Designing a nanobody against an EthD family reductase

The starting design was a nanobody (VHH) of 116 residues, modelled against a bacterial EthD family reductase. Both chains are numbered sequentially, without an antibody numbering scheme. All structures and outcomes here are computed predictions, not laboratory measurements.

Target: MKEGRYLWLVTSKAAPGKEEEYNKWYDQHVATFFKFPGLKRVVRNRCYQPMQNPDSCPQYVVIYEFDKKEDLEVFVKSDAAEAARKEFEEGWKGFGDFLWSGWYEPVKKLER

Starting design: QVQLVESGGGLVQPRGSLRLSCAASGFTYFILFSSWYRQAPGKEREMVSTINNYLGVINYSDSVKGRFTISRDNAKNTVYLHMNSLKPEDTAVYYCNARDSRENPWGQGTQVTVSS

Structure prediction before any mutation:
Amino acid sequence: MKEGRYLWLVTSKAAPGKEEEYNKWYDQHVATFFKFPGLKRVVRNRCYQPMQNPDSCPQYVVIYEFDKKEDLEVFVKSDAAEAARKEFEEGWKGFGDFLWSGWYEPVKKLER
Amino acid sequence: QVQLVESGGGLVQPRGSLRLSCAASGFTYFILFSSWYRQAPGKEREMVSTINNYLGVINYSDSVKGRFTISRDNAKNTVYLHMNSLKPEDTAVYYCNARDSRENPWGQGTQVTVSS
């Protein structure tokens, strides 16, 4: 059956002095994506303790979780993804910077 | 300072092919969107193709779908437009556009002319 979830990871940082505005925008942005029923979980995470090479640690990572690869493929063409695209094009005002993103497939899962 | 430089335009026969290149430099942040637009004399600039790197999605206008292909070489920081089955209606100045978190520059354009 399935081993784990398919992930879309998006990393970014707030611009100096703009973290409150950045977080307010981003909290709404993930909620816009979450209207897609196949998106099972979204967590916004802030780095609280960088390890080695702290300058390479993204300040924020968003983890979008899907049960199946097919859900991710439908997601990118969904009304929710289109609404999120418009939200970015119309509302992003330079309060942060995107660093990298990618899609990840499950390889190994352990569970308690 | 961010800069986009197009190349590869020229004069070509109908049903011919061209490859346009857009070399990007000076971008500090992840490029979220890369696009090709074109503008024919007396017309408004129109979208030809877009790579949405944020979602991993490629789009084409209906007028070029099936004939043009957009691609990216990340190592060269370059976006291509492979144009096949060219028609006189494809004659235009072609512009590339890229957007990161801060900047949304345009290139200076490259002329494509499809004769007769």

The binder sat across target strands and neighbouring helices. In CDR1, Y29 hydrogen-bonded to target D97, F30 lay against L99, and L32 and F33 met F88. CDR2 placed Y54 and L55 against target W8 and F33, and V57 against V76. In CDR3, R99 rested on target F88, S101 hydrogen-bonded to W92 and F98, and R102 formed a salt bridge with D97. Each trial altered the working design, the best obtained up to that point.

Trial 1. With Y29S and F33L in CDR1, the binder was predicted to perform like the working design. The smaller side chains gave up their contacts with target D97 and F88, respectively. The pose shifted, bringing binder F30 onto target F88 and L32 onto E89, which may have offset the losses. Neither substitution was kept.

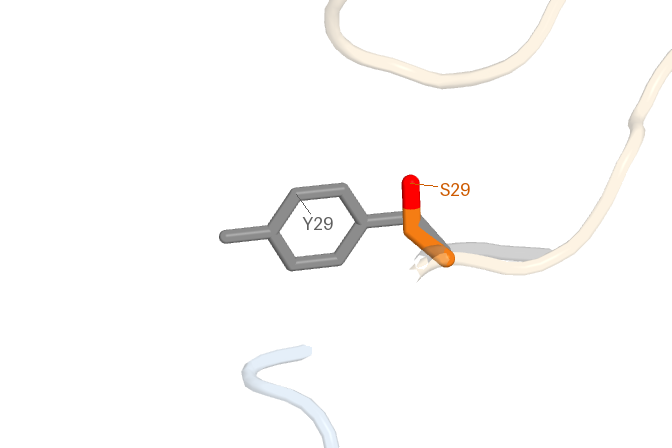
Y29S, with the old binder laid onto the new pose and no target residue near enough to draw; close-ups show old side chains in gray, new ones in orange and target residues in blue. These views use one predicted model apiece and draw its polar contacts as dashes; the discussion ignores those that don't recur across predictions.

Trial 2. With F30I in CDR1 and L55F in CDR2, the binder appeared to underperform the working design. F30 had lain against target L99, and L55 against target W8 and F33. The variant could not be placed reliably. Both substitutions preserved hydrophobic character, so shape may have mattered.

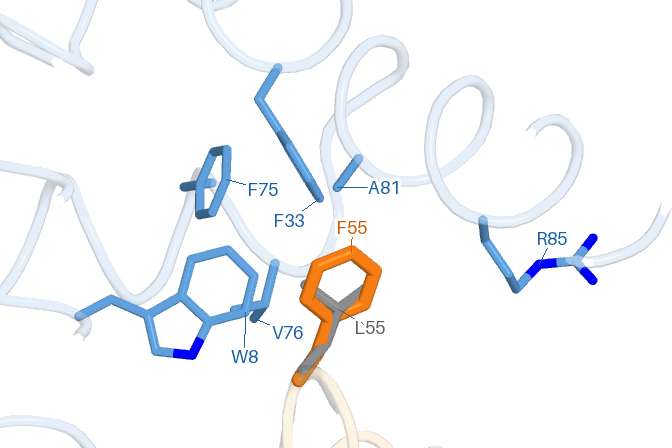
L55F near target W8, F33, F75 and V76.

Trial 3. The Y29N, Y54T form was predicted to grip the target less tightly. Binder Y29 had engaged target D97, while Y54 had contacted W8, F33 and F98 and hydrogen-bonded to H29. No dependable pose emerged, though two small polar residues would plausibly cover much less surface than the tyrosines.

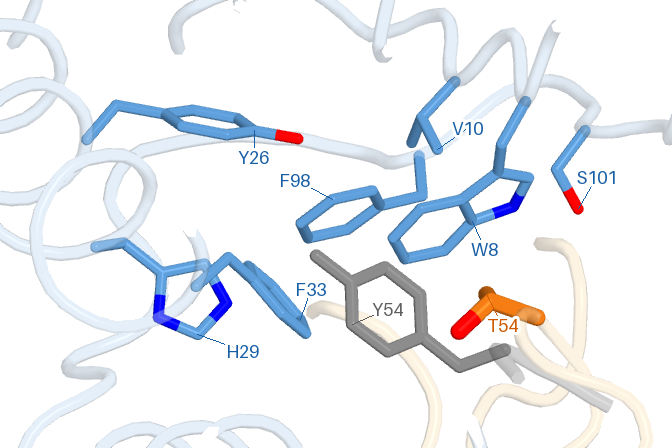
Y54T among target W8, H29, F33 and F98.

Trial 4. Against the working design, Y54M and R99H left predicted affinity at baseline. M54 lost the hydrogen bond to target H29 but made backbone hydrogen bonds to target W8 and S101 and nestled against V10 and F98. H99, like the arginine, rested on target F88. A flexible hydrophobic residue thus seemed acceptable at 54, but the pair was not kept.

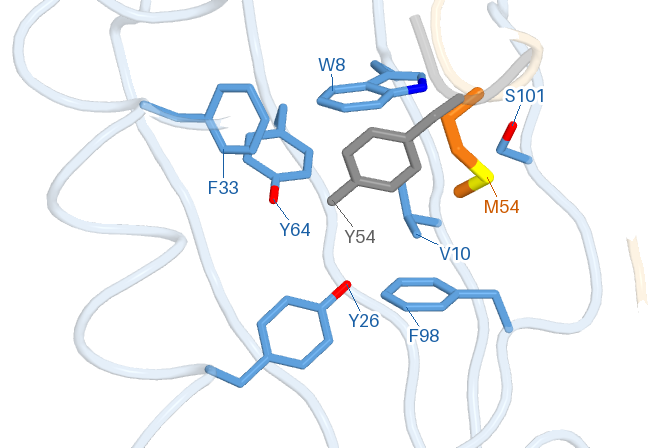
Y54M among target W8, V10, F98 and S101.

Trial 5. F33R and S101R probably made no difference to predicted binding. R33 left target F88, and R101 only grazed E89, giving up the serine's hydrogen bonds to W92 and F98. The pose shifted again, with binder F30 and Y54 reaching target F88, perhaps in compensation. The working design stayed unchanged.

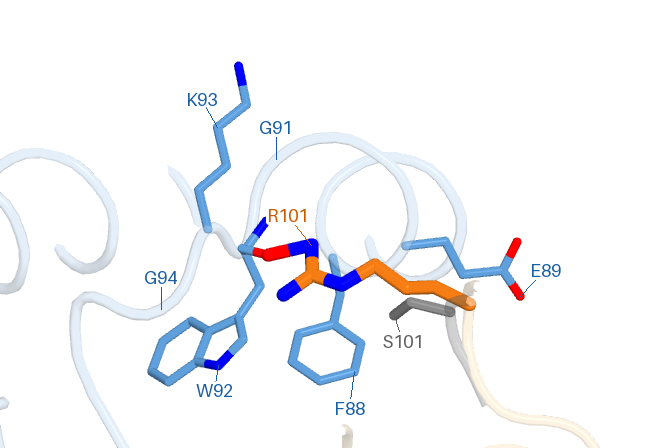
S101R near target F88, E89 and W92, with the old binder laid onto the new pose.

Trial 6. Carrying N52H and V57I in CDR2, the binder fell short of the working design in the prediction. N52 had only brushed target R85, and V57 had leaned on V76. Extra bulk beside this helical surface may have been unwelcome, but the variant's placement was too uncertain to tell.

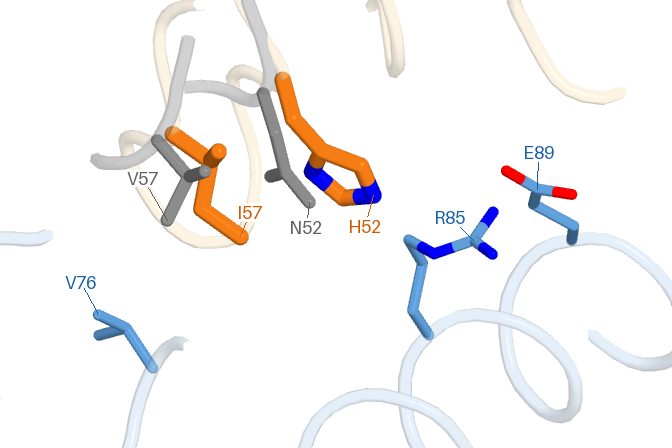
V57I and N52H near target V76, R85 and E89.

Trial 7. With Y54L and N59E in place, the binder was predicted to outbind the working design, and both were carried forward. L54 kept contact with target F98 and, like methionine earlier, made backbone hydrogen bonds to target W8 and S101. Binder L55 moved from target F33 to V76. E59, replacing an asparagine without a steady partner, sat near the like-charged target E82, which hardly explained a gain. Leucine may have let CDR2 settle against the strands, although its effect was not isolated.

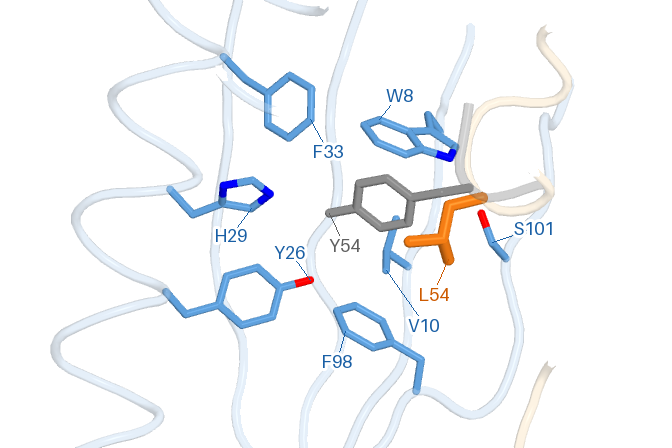
Y54L among target W8, V10, F98 and S101.

Trial 8. The F30L, S101V form was expected to grip far less tightly, and gave no credible pose. Binder F30 had spanned target F98, L99 and W100, and binder S101 had hydrogen-bonded to W92 and F98. Valine lacks a hydroxyl and branches close to the backbone, which could disturb such a polar contact.

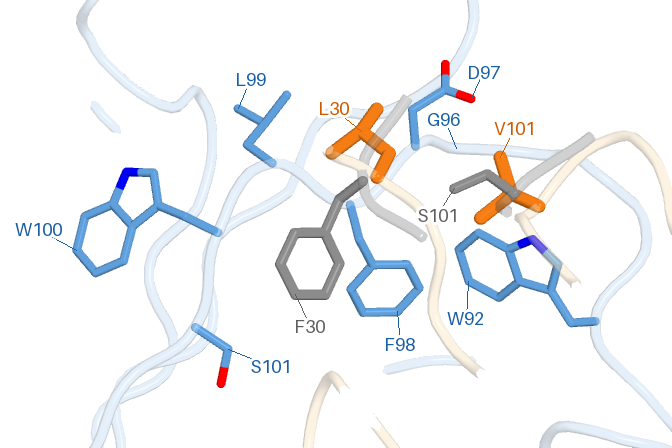
S101V and F30L near target W92, D97, F98 and L99, with the variant laid onto the earlier pose.

Trial 9. Relative to the working design, L54Y and R99G lowered predicted affinity sharply, leaving the placement unresolved. L54 had sat against target F98, and R99 against F88. Since tyrosine had been accommodated at the start, suspicion fell on stripping the side chain from 99, though the pair could not be separated.

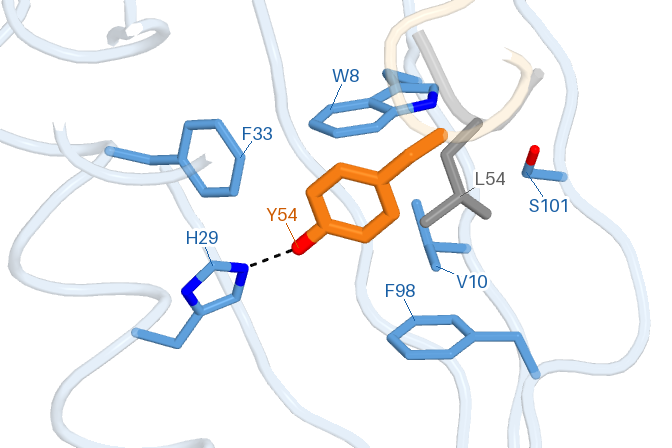
L54Y among target W8, H29, F33 and F98.

Trial 10. F33W and R102T probably impaired binding in the model. Binder F33 had contacted target R85 and F88, whereas the larger tryptophan met E89 instead. T102 found no steady partner, so the salt bridge to target D97 disappeared. Either loss could have contributed.

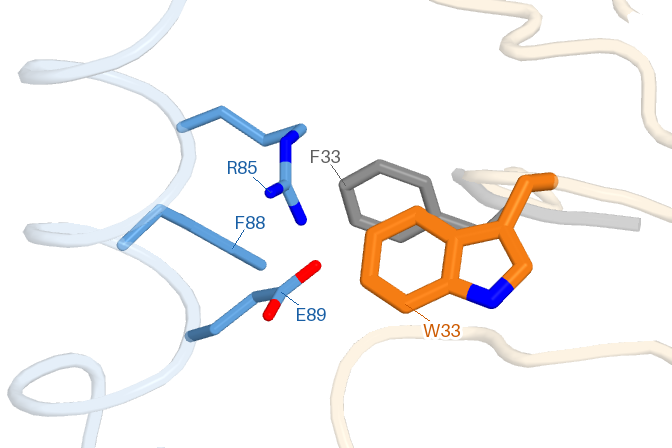
F33W beside target R85, F88 and E89.

Trial 11. With L55G and S101G, the binder was predicted to perform far below the working design. L55 had contacted target W8 and V76, with a backbone hydrogen bond to W103, while binder S101 had linked CDR3 to W92, D97 and F98. No trustworthy pose remained. The glycines removed side chains and probably loosened both loops.

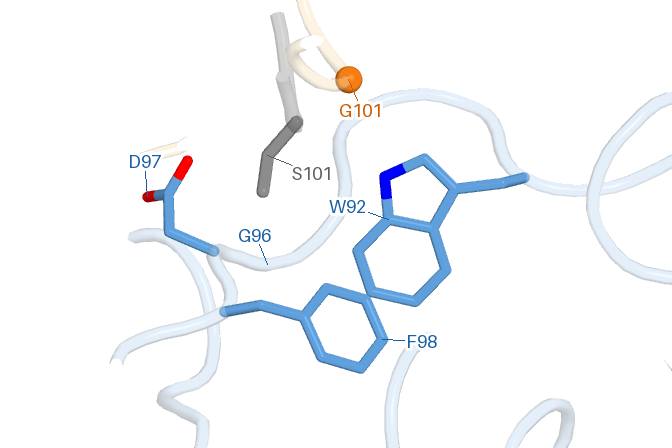
S101G near target W92, D97 and F98, with the variant laid onto the earlier pose.

Trial 12. With Y29D and L55V in place, the modelled binder appeared weaker than the working design. V55 retained leucine's contacts with target W8, V76 and W103. D29, however, put a negative charge beside target D97, where tyrosine had rested, and binder S101 lost its contact with D97. Repulsion seemed the likelier cause.

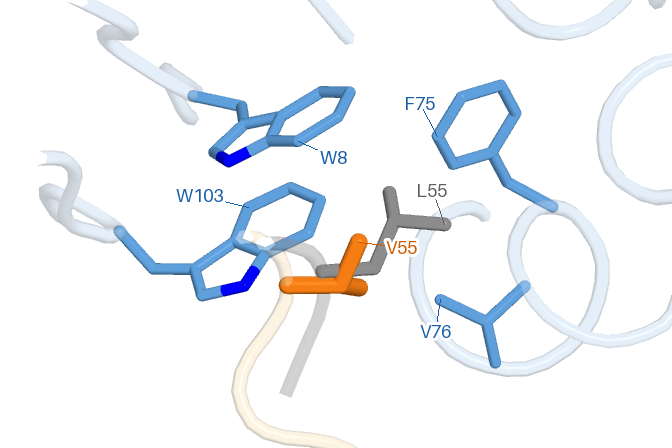
L55V among target W8, F75, V76 and W103.

Trial 13. The L55Y, V57L form was computed to hold the target less tightly. Y55 kept target W8 and reached F33 and R85, but lost V76 and the backbone hydrogen bond to W103. L57 only skimmed target V76, where valine had sat firmly. The larger pair apparently fitted this corner less well.

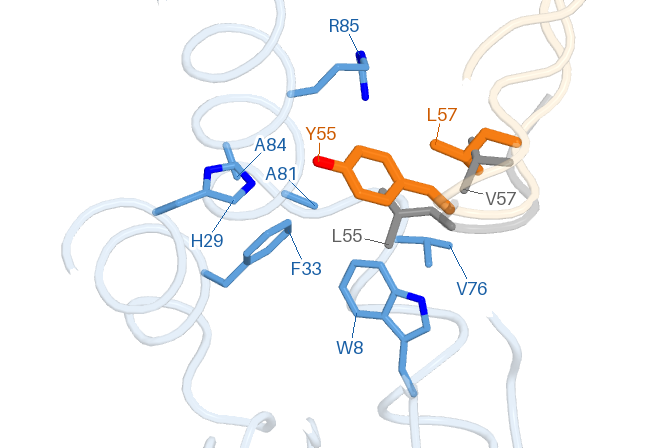
L55Y and V57L near target W8, F33, V76 and R85.

Trial 14. Compared with the working design, L55K and R102P greatly reduced predicted affinity, and the complex could not be modelled convincingly. Lysine would bring a charge to leucine's hydrophobic site by target W8 and V76. Proline could not replace the salt bridge to target D97 and might distort CDR3.

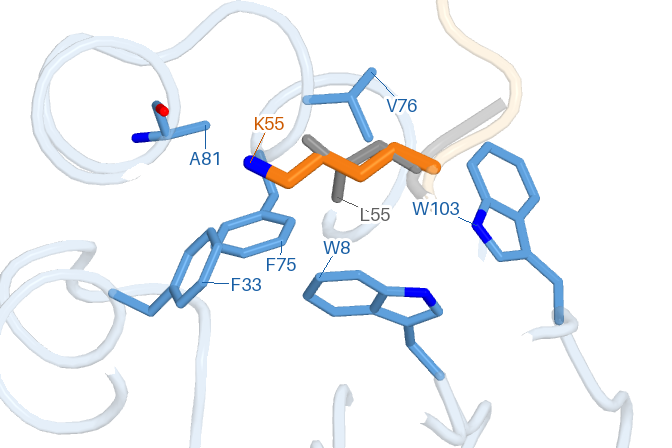
L55K near target W8, V76 and W103, with the variant laid onto the earlier pose.

Trial 15. F30P in CDR1 and D100T in CDR3 probably improved predicted binding, and both entered the working design. P30 only brushed target F98 and L99, where phenylalanine had made fuller contact, and T100 grazed F88, where aspartate had lacked a steady partner. These contacts did not explain the gain. Proline may have stiffened CDR1, or removing a negative charge may have suited a site bordered by acidic residues.

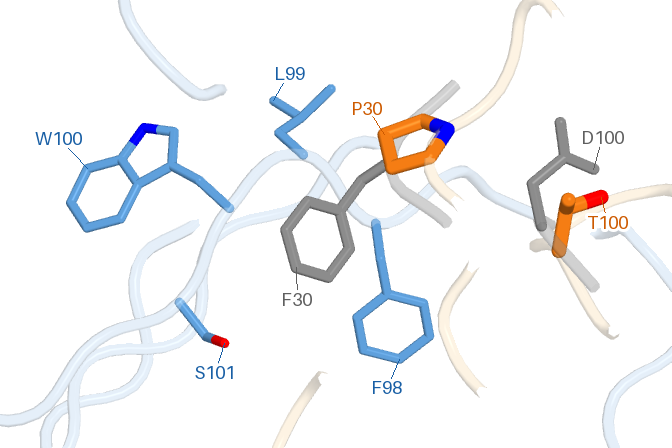
F30P and D100T, with target F98, L99, W100 and S101.

Trial 16. With F33L and L55F, the binder was predicted to fall far below the working design and had no reliable placement. Binder F33 had contacted target R85 and F88, and L55 had fitted among W8, F75 and V76. F33L had appeared in a neutral pair earlier, whereas every aromatic tried at 55 accompanied a decline, hinting at crowding there.

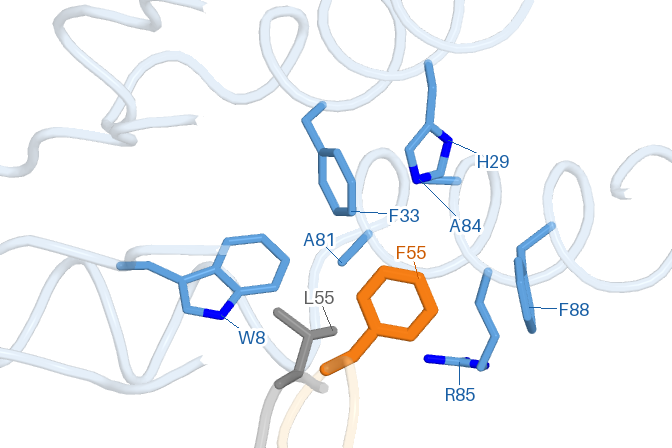
L55F near target W8, F33, A81 and R85.

Trial 17. With V57G and R99F in place, the binder appeared to outbind the working design in the prediction, and both were kept. F99 extended arginine's contact with target F88 to E89 and W92, plausibly because a phenyl ring suited those aromatic neighbours. G57 retained only a light touch on target V76. Elsewhere, binder F33 gained target E89, L54 gained F88 and E59 gained E82, suggesting closer seating, though neither substitution was tested alone.

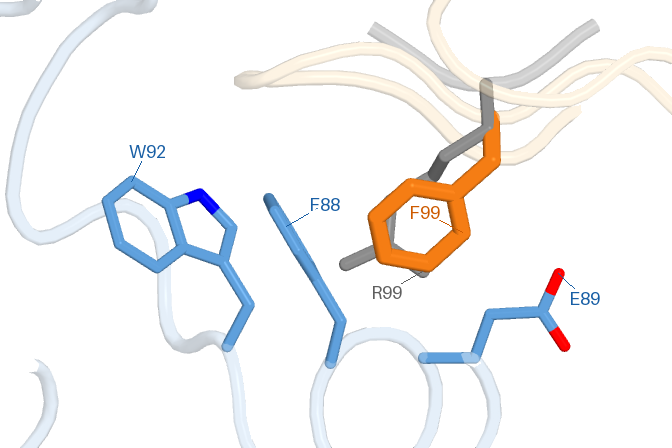
R99F against target F88, E89 and W92.

This last design was the best overall, combining F30P, Y54L, V57G, N59E, R99F and D100T. It was predicted to bind far better than the start, with a confidently modelled interface.

Final design: QVQLVESGGGLVQPRGSLRLSCAASGFTYPILFSSWYRQAPGKEREMVSTINNLLGGIEYSDSVKGRFTISRDNAKNTVYLHMNSLKPEDTAVYYCNAFTSRENPWGQGTQVTVSS

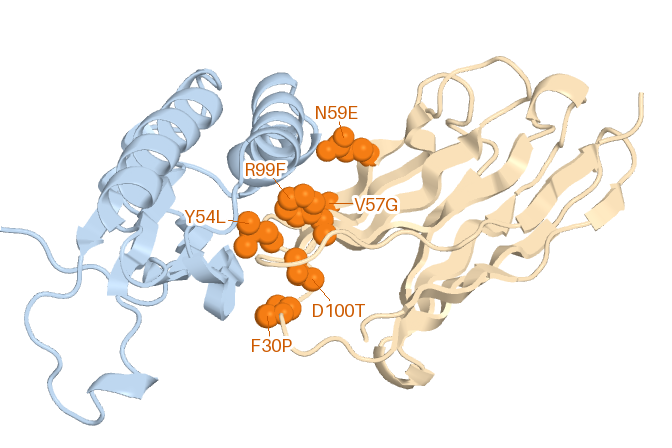
The final complex, with the target in pale blue, the binder in pale orange and side chains differing from the start as orange spheres.

Because substitutions came in pairs, the preferences at single positions remained inferences. The predictions favored medium-sized aliphatic side chains at the CDR2 tip: L54 against target F88 and F98, and L55 among W8, F75 and V76, with backbone hydrogen bonds to target W8, S101 and W103. They also favored hydrophobic cover for target F88, supplied by binder L32, F33 and F99, the last also reaching W92.

The favored polar contacts were a small serine at binder 101, hydrogen-bonded to target W92, and a positive R102 paired with target D97, with Y29 alongside. Binder E59 ended in a salt bridge with target R85, despite nearby E82. Proline at binder 30, glycine at 57 and threonine at 100 accompanied gains with little direct contact. The predictions argued against aromatic, charged or absent side chains at 55, extra bulk at 57, glycine at 99, valine or glycine at 101, losing the charge at 102, and placing an acid beside target D97.